Mutating a minibinder against a putative Vibrio protease

The target is a DUF2268 domain-containing putative Zn-dependent protease from Vibrio, possibly just one domain of it: ELAAVLAHELPHLFRMRAGENGLTLGEVLIMEGLACHFERQVNGGIIPSLFELIKDRDWRPFYTEMKDKLTSLDYNFDAYFLGSDESRWPKYMGYWVGYNLVAEYLVNFYGSELDLVGAKAEIFYQ

The starting design is a 66-residue minibinder: MSRKQKFMLRIYNRILKAIDEYYEKQAEALEESDDDESRESIESKLEELDALRAIIEYEIEEVLSQ

Here is the predicted structure of the unmutated complex.
């Protein structure tokens, strides 16, 4: 639905216009993770449908594999986020990793999720 | 085209596609509407969608001109 797409995409524009965004792996992880949380908010708490096939998968091993590259601009976006023939990664796993990094941060966060729209990606790294 | 420009265009094109899909659904609903209140509501939404589409198209042109 249009509202869900806007809830997902507008935060991307905000972060990119703020000027700190070099589109490192870590930044993209958090941008997409936050976007999925905002999409969930607009959809009445229902997680995005792109997670349907991977929501029962443990995200932590995949995050561990990418941790050394969080500050890098040199990574394969398609392999981590969309899946590819050469990737052992499930489709959309990068989104799921980012979603859960944000979710872990939110456990003890007392503000609105919206207040995090511009937060530095590094605060979410484990 | 830079990585940032490609990412921005992807964002805007996703929004534009969603606008167009919703517009088509509303236009179809307008043709089927028999209630004045519903028709006025749908027409207002179509006008807002036209304005939003124009804004997104302008932003796309700005990215392409960089």
């Amino acid at each position: 639905e249009l509202a869900a797409v806007l809830a997902h995409e507008l935060p991307h524009l905000f972060r990119m216009r703020a000027g700190e965004n070099g589109l490192t792996l870590g930044e993209v992880l958090i941008m997409e993770g936050l976007a999925c949380h905002f999409e969930r908010q607009v959809n009445g708490g229902i997680i995005p449908s792109l997670f349907e096939l991977i929501k029962d998968r443990d995200w932590r091993p995949f995050y561990t594999e990418m941790k050394d590259k969080l500050t890098s601009l040199d990574y394969n976006f398609d392999a981590y986020f969309l899946g590819s023939d050469e990737s052992r990664w499930p489709k959309y796993m990068g989104y799921w990793v980012g979603y859960n990094l944000v979710a872990e941060y939110l456990v003890n966060f007392y503000g609105s999720e919206l207040d995090l729209v511009g937060a530095k990606a590094e605060i979410f790294y484990q | 085209m830079s990585r940032k420009q490609k990412f921005m265009l992807r964002i805007y094109n996703r929004i534009l596609k969603a606008i167009d899909e919703y517009y088509e659904k509303q236009a179809e609903a307008l043709e089927e509407s028999d209630d004045d209140e519903s028709r006025e509501s749908i027409e207002s939404k179509l006008e807002e969608l036209d304005a939003l589409r124009a804004i997104i198209e302008y932003e796309i042109e700005e990215v392409l001109s960089q």

The site on the target combines hydrophobic helical residues (Leu2, Val5, Leu6, Leu13, Met16, Met31), charged ones (Glu9, Arg17, Glu32) and a loop carrying Leu23. The binder lays its first helix along this surface and adds Glu59 from its second. All structures and outcomes here are computed, not measured, with each effect judged by comparing predicted interfaces. Every step mutates the best design so far, called the reference, and is compared with it.

Step 1. I15A makes predicted binding much weaker. The binder's Ile15 rests against target Leu6 and Glu9, and with alanine the model finds no reliable placement for the binder. A lone methyl group probably leaves too much of that surface uncovered.

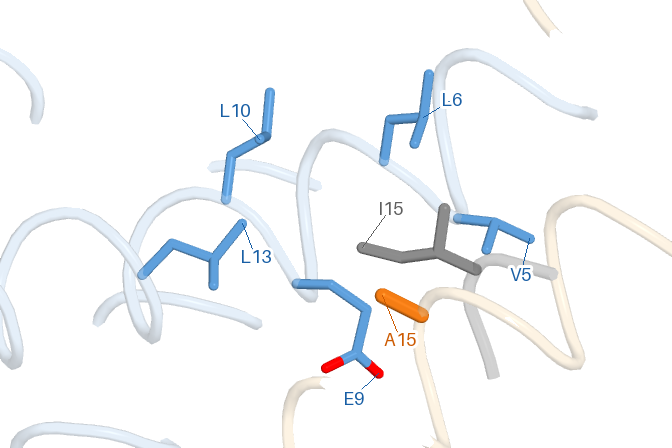
I15A beside target Leu6, Glu9 and Leu13, with the old side chain in gray, the new one in orange and target residues in blue. Dashes in these pictures mark polar contacts in a single prediction; only those that persist from model to model count as bonds in the text.

Step 2. I15Y ranks far lower, and the binding mode becomes uncertain. Tyrosine offers plenty of surface, but its rigid ring may not fit against target Leu6 and Glu9. With both a smaller and a larger residue losing, this spot appears selective for size and shape.

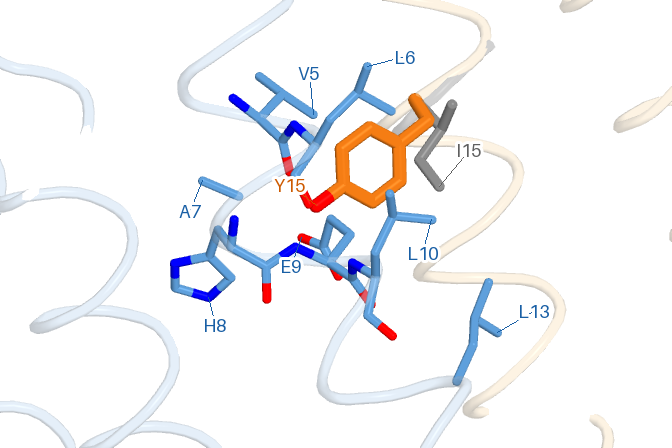
I15Y laid onto the reference pose, near target Leu6, Glu9 and Leu10.

Step 3. With R3Y/M8S, predicted binding is weaker. In the reference, Arg3 lies against target Leu23 and hydrogen bonds to the backbone of Leu73, while Met8 covers target Leu13 and Met16. Serine would give up much of that hydrophobic cover, but the variant has no dependable structure, and either mutation could be responsible.

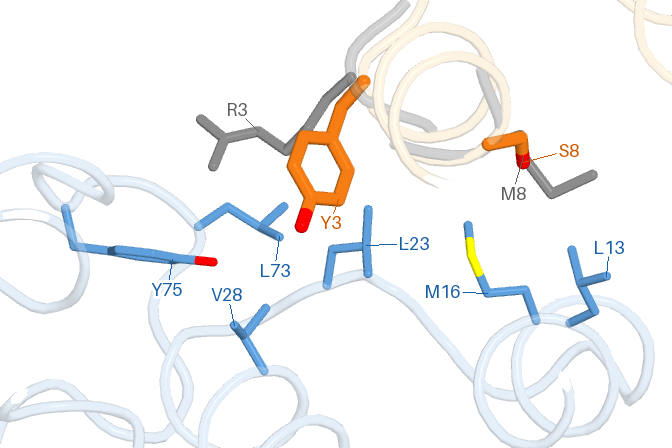
R3Y/M8S laid onto the reference pose, with target Leu13, Met16, Leu23 and Leu73.

Step 4. I11R/R14E ranks far below the reference. The binder's Ile11 sits among target Glu9, His12 and Leu13, and its Arg14 forms a salt bridge with Glu9. The variant cannot be placed with confidence, plausibly because a long side chain crowds position 11, because Glu14 repels the target's glutamate, or both.

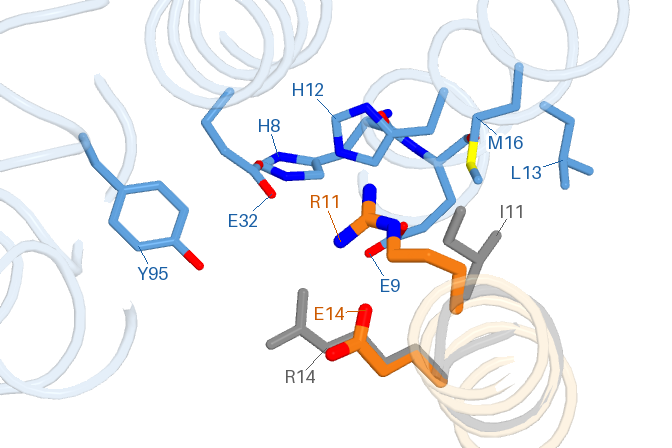
I11R/R14E laid onto the reference pose, near target Glu9, His12 and Leu13.

Step 5. R3K/I11L weakens predicted binding and leaves the pose in doubt. Both mutations are conservative, yet lysine may not reproduce the hydrogen bond from Arg3 to the target backbone, and leucine branches differently from isoleucine beside target His12 and Leu13. Their effects cannot be separated.

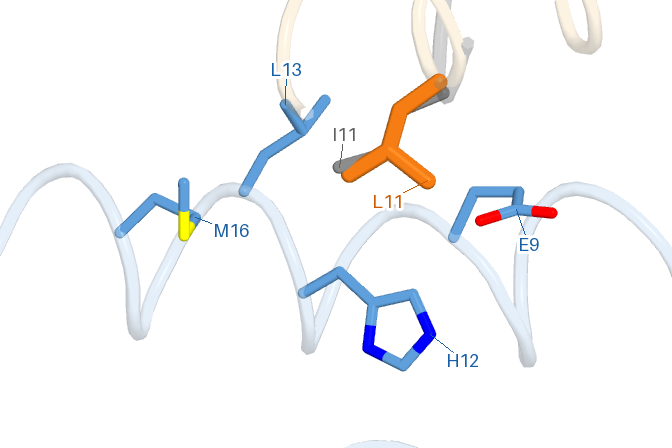
I11L with target Glu9, His12, Leu13 and Met16.

Step 6. Y12H/E59K ranks lower. Both original residues engage target Arg17, Tyr12 through a hydrogen bond and Glu59 through a salt bridge, and Tyr12 also touches target Leu13. Histidine has a shorter reach and lysine brings a like charge toward the arginine, which may be why no clear binding mode emerges.

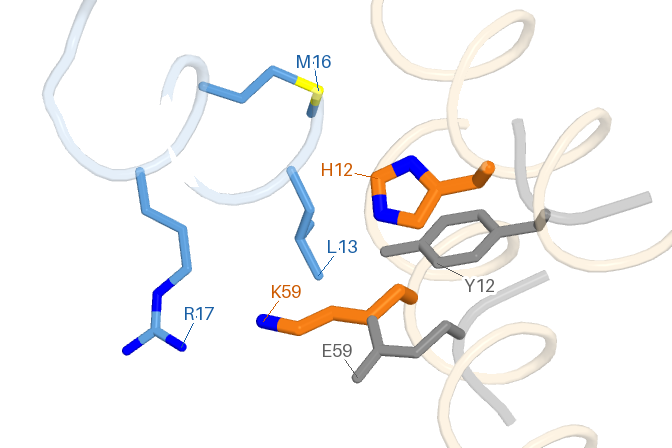
Y12H/E59K with target Leu13, Met16 and Arg17.

Step 7. Predicted binding is much weaker for R10K/Y22F, with no trustworthy pose. The binder's Arg10 pairs with target Glu32, and its Tyr22 leans on target Leu2. Phenylalanine keeps the ring, so the lost reach and geometry of arginine are the likelier cause, though neither mutation is tested alone.

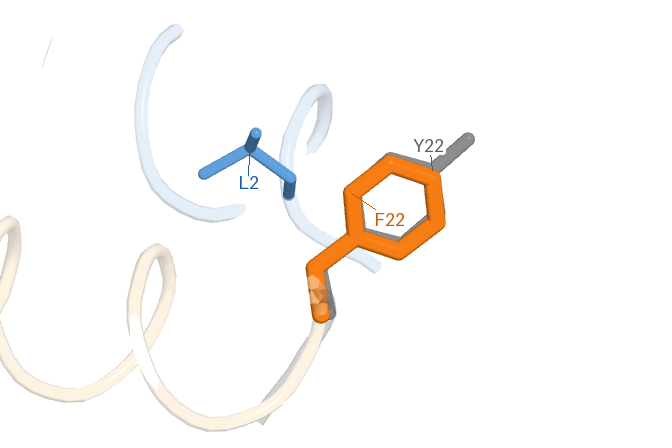
Y22F next to target Leu2.

Step 8. F7D/R14P ranks far lower. Phe7 nestles among target Met16, Leu23 and Met31, a hydrophobic setting ill suited to aspartate. Proline cannot replace the salt bridge from Arg14 to target Glu9 and tends to break helices. Either could explain why the model no longer settles on a complex.

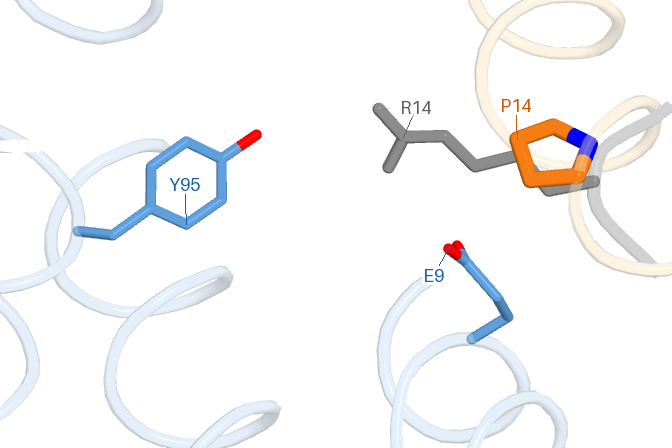
R14P laid onto the reference pose, with target Glu9 and Tyr95.

Step 9. R3L/R10A gives much weaker predicted binding and an unreliable structure. Leucine could still meet target Leu23, but its side chain cannot hydrogen bond to the Leu73 backbone, and alanine cannot pair with target Glu32. This is another large loss involving the binder's Arg10, which suggests that its salt bridge matters.

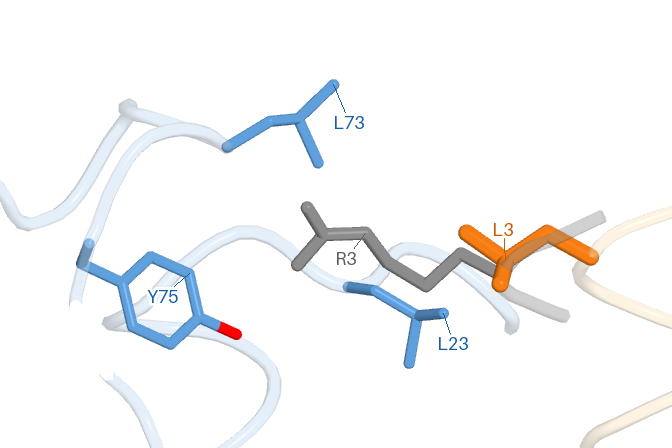
R3L near target Leu23, Leu73 and Tyr75.

Step 10. F7I/M8I falls far below the reference in rank, and its placement is uncertain. Phe7 and Met8 both contact target Met16, with Leu23 and Met31 on one side and Leu13 on the other. Isoleucines are hydrophobic too, but these short, beta-branched side chains may not reach as far. The starting design is still the reference.

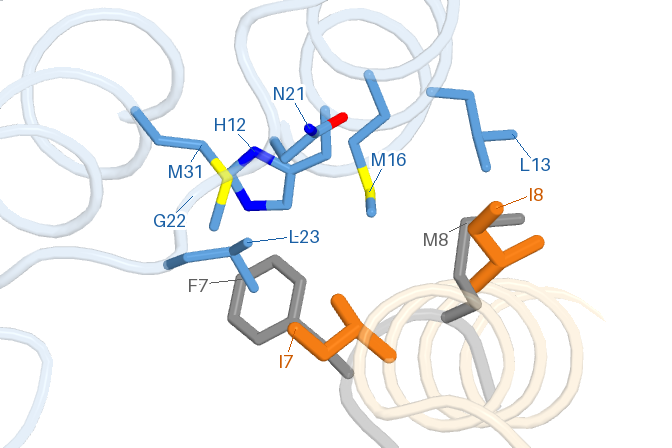
F7I/M8I among target Leu13, Met16, Leu23 and Met31.

Step 11. I19V makes predicted binding stronger and becomes the reference. Both isoleucine and valine only graze target Leu2. Elsewhere, the binder's Lys4 gains a hydrogen bond to the backbone of target Asn21, and its Ile11 loses contact with Glu9. A small shift of the helix is possible, but the local contacts do not explain the gain.

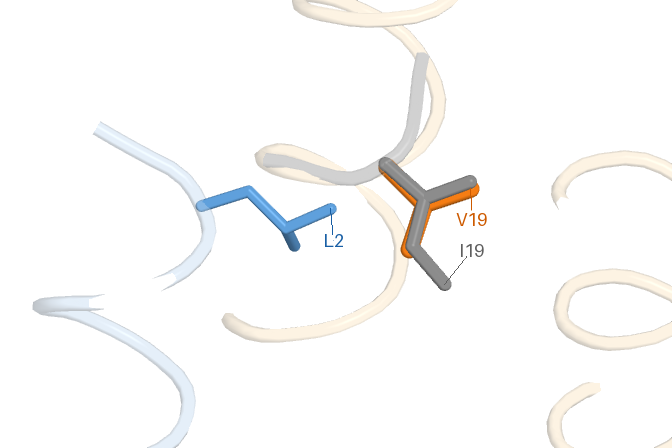
I19V beside target Leu2.

Step 12. R3F/E21R ranks higher, and both mutations are carried forward. Phe3 gives up the hydrogen bond to target Leu73, keeps Leu23 and reaches Phe77. The binder's Phe7 now also meets Phe77, its Lys4 touches Leu23, and its Arg10 hydrogen bonds to Tyr95, while the bonds from Lys4 to target Asn21 and from Tyr12 to target Arg17 drop out. Binder position 21 makes no lasting contact as either residue, so the new aromatic cluster is the likelier source of the gain, though this pair cannot prove it.

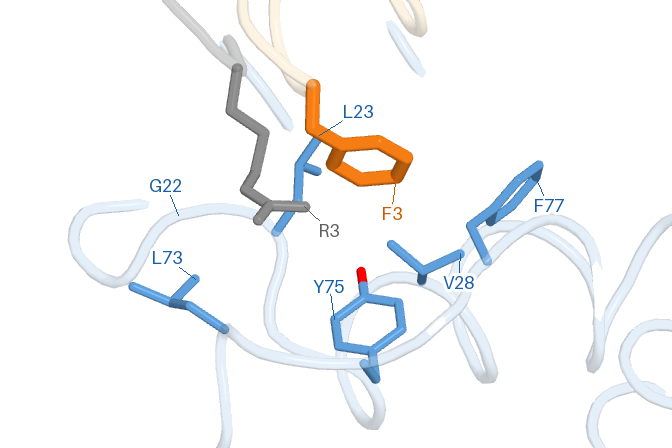
R3F with target Leu23, Leu73, Tyr75 and Phe77.

Step 13. I11R leaves predicted binding much weaker. Arginine keeps isoleucine's contacts with target His12 and Leu13 and even adds a salt bridge to Glu9. However, the binder's Phe3 and Phe7 both lose target Phe77, Phe3 shifts toward Met16 and Gly22, and Lys4 leaves Leu23. The long side chain seems to displace the helix, costing more than the salt bridge returns.

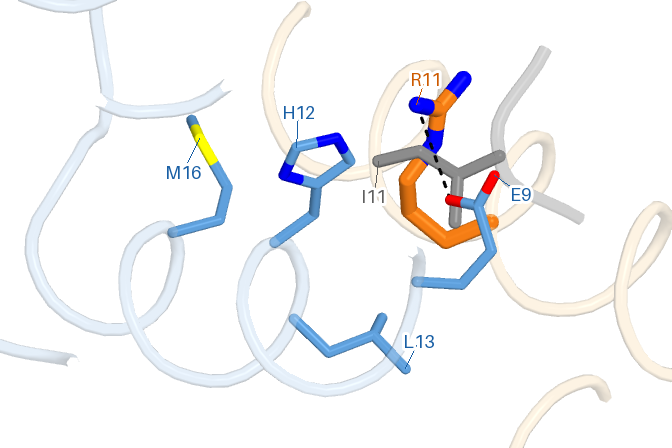
I11R with target Glu9, His12, Leu13 and Met16.

Step 14. With I11S the design ranks higher, making it the new reference. Serine gives up isoleucine's contact with target His12 but keeps Leu13, and it both touches and hydrogen bonds to Glu9. The binder's Lys4 also gains hydrogen bonds to the backbone of target Met16 and Gly19. Arginine and serine both engage Glu9, so size probably separates them, with the smaller residue letting the helix settle more snugly.

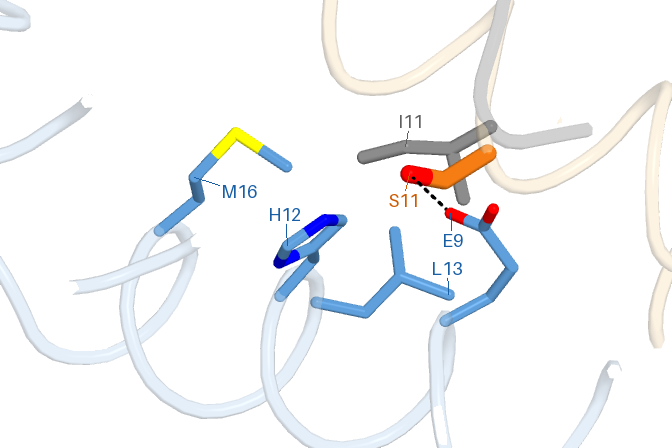
I11S with target Glu9, His12, Leu13 and Met16.

Step 15. V19I/E59D leaves predicted binding essentially unchanged, and the reference stays. Ile19 brushes target Leu2 just as valine does, and Asp59 maintains the salt bridge with target Arg17. The shorter acid evidently still reaches its partner.

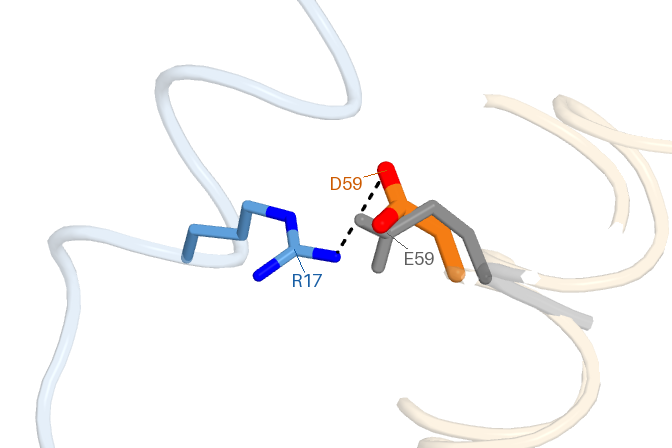
E59D with target Arg17.

Step 16. V19I alone ranks about level with the reference, so valine remains. Contact with target Leu2 is marginal either way. The advantage of valine in step 11 does not show in this background, a reminder that a mutation's effect can depend on the rest of the design.

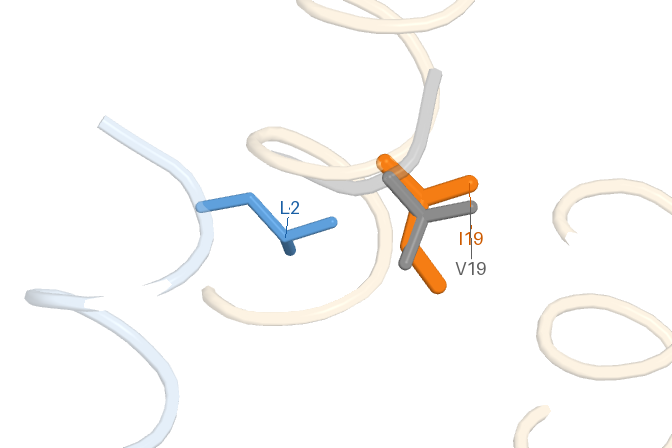
V19I beside target Leu2.

Step 17. F7M/E48D makes no appreciable difference to predicted binding and is not adopted. In the reference, Phe7 contacts target His12, Met16, Leu23, Val28, Met31 and Phe77, of which methionine retains Met16, Leu23 and Phe77. Binder position 48 has no stable contact before or after. A long, flexible hydrophobic side chain apparently covers enough of this pocket.

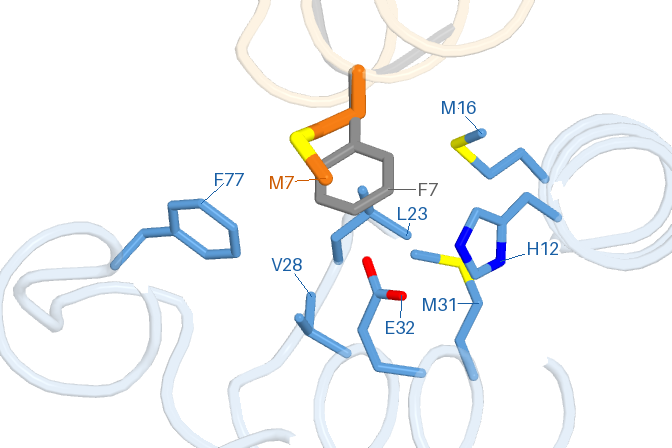
F7M among target Met16, Leu23, Val28, Met31 and Phe77.

Step 18. K4E/Y12F ranks lower. Glu4 still touches target Leu23 but loses lysine's contact with Met16 and its hydrogen bonds to the Met16 and Gly19 backbone, as expected if those rely on a donor. Phe12 keeps target Leu13 but lacks the hydroxyl for the bond to Arg17, which is present again in the reference. The binder's Met8 also loses Leu13, and a new salt bridge from its Lys25 to target Glu1 does not make up the difference. Either mutation may contribute.

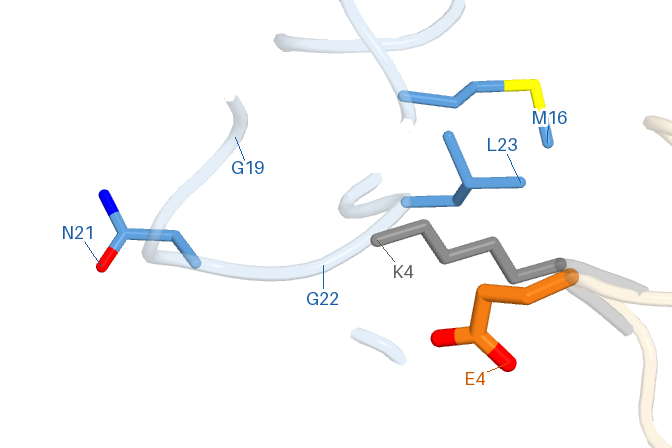
K4E near target Met16, Gly19, Asn21 and Leu23.

Step 19. For F3Y/I15N, predicted binding is much weaker and the pose is unresolved. Tyrosine adds a hydroxyl to the ring lying against target Leu23 and Phe77, while asparagine puts a polar amide where Ile15 meets target Leu6 and Glu9. Steps 1 and 2 make position 15 the prime suspect, although Tyr3 may share the cost.

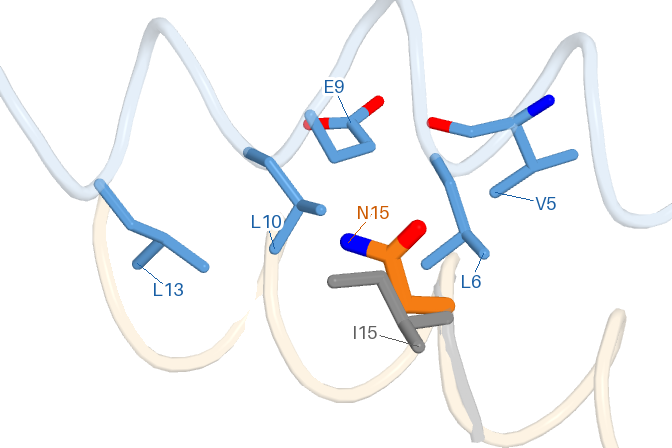
I15N laid onto the reference pose, near target Leu6, Glu9 and Leu10.

The best design overall comes from step 14 and carries R3F/I11S/I19V/E21R. It ranks far higher than the start, and its interface is predicted with confidence.

Final sequence: MSFKQKFMLRSYNRILKAVDRYYEKQAEALEESDDDESRESIESKLEELDALRAIIEYEIEEVLSQ

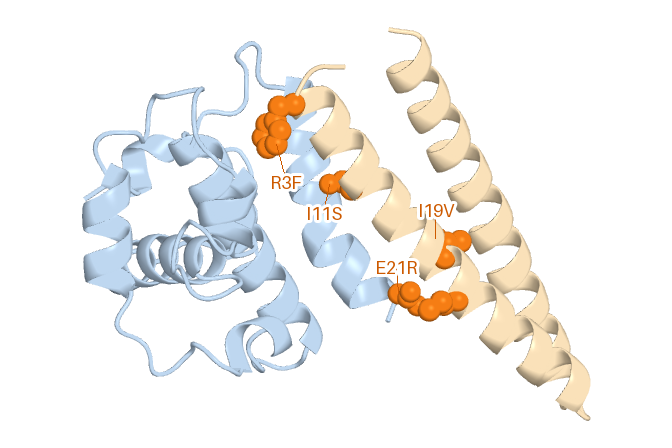
The final complex, with the target in pale blue, the binder in pale orange and the side chains that differ from the start as orange spheres.

Against this target, the predictions favor a helix with hydrophobic anchors spread along one face. Phenylalanine at binder position 3 and phenylalanine or methionine at 7 gather around target Leu23 and Phe77, Met8 covers Leu13 and Met16, and Ala18 and Tyr22 meet Leu2. Position 15 favors isoleucine against target Leu6 over both alanine and tyrosine. Position 11 does best with a small hydrogen-bonding side chain, serine, facing target Glu9.

Around these anchors, the predictions favor keeping the binder's polar partners: Lys4 for the target backbone at Met16 and Gly19, Arg10 for Glu32 and Tyr95, Arg14 for Glu9, and Tyr12 with either acid at position 59 for Arg17. Support for these comes from contacts and paired mutations, so their individual weights are uncertain. The clearest things to avoid are arginine at position 11 and much smaller or larger residues at 15. Charge reversals at the polar positions, aspartate at 7 and proline within the helix also look unfavorable.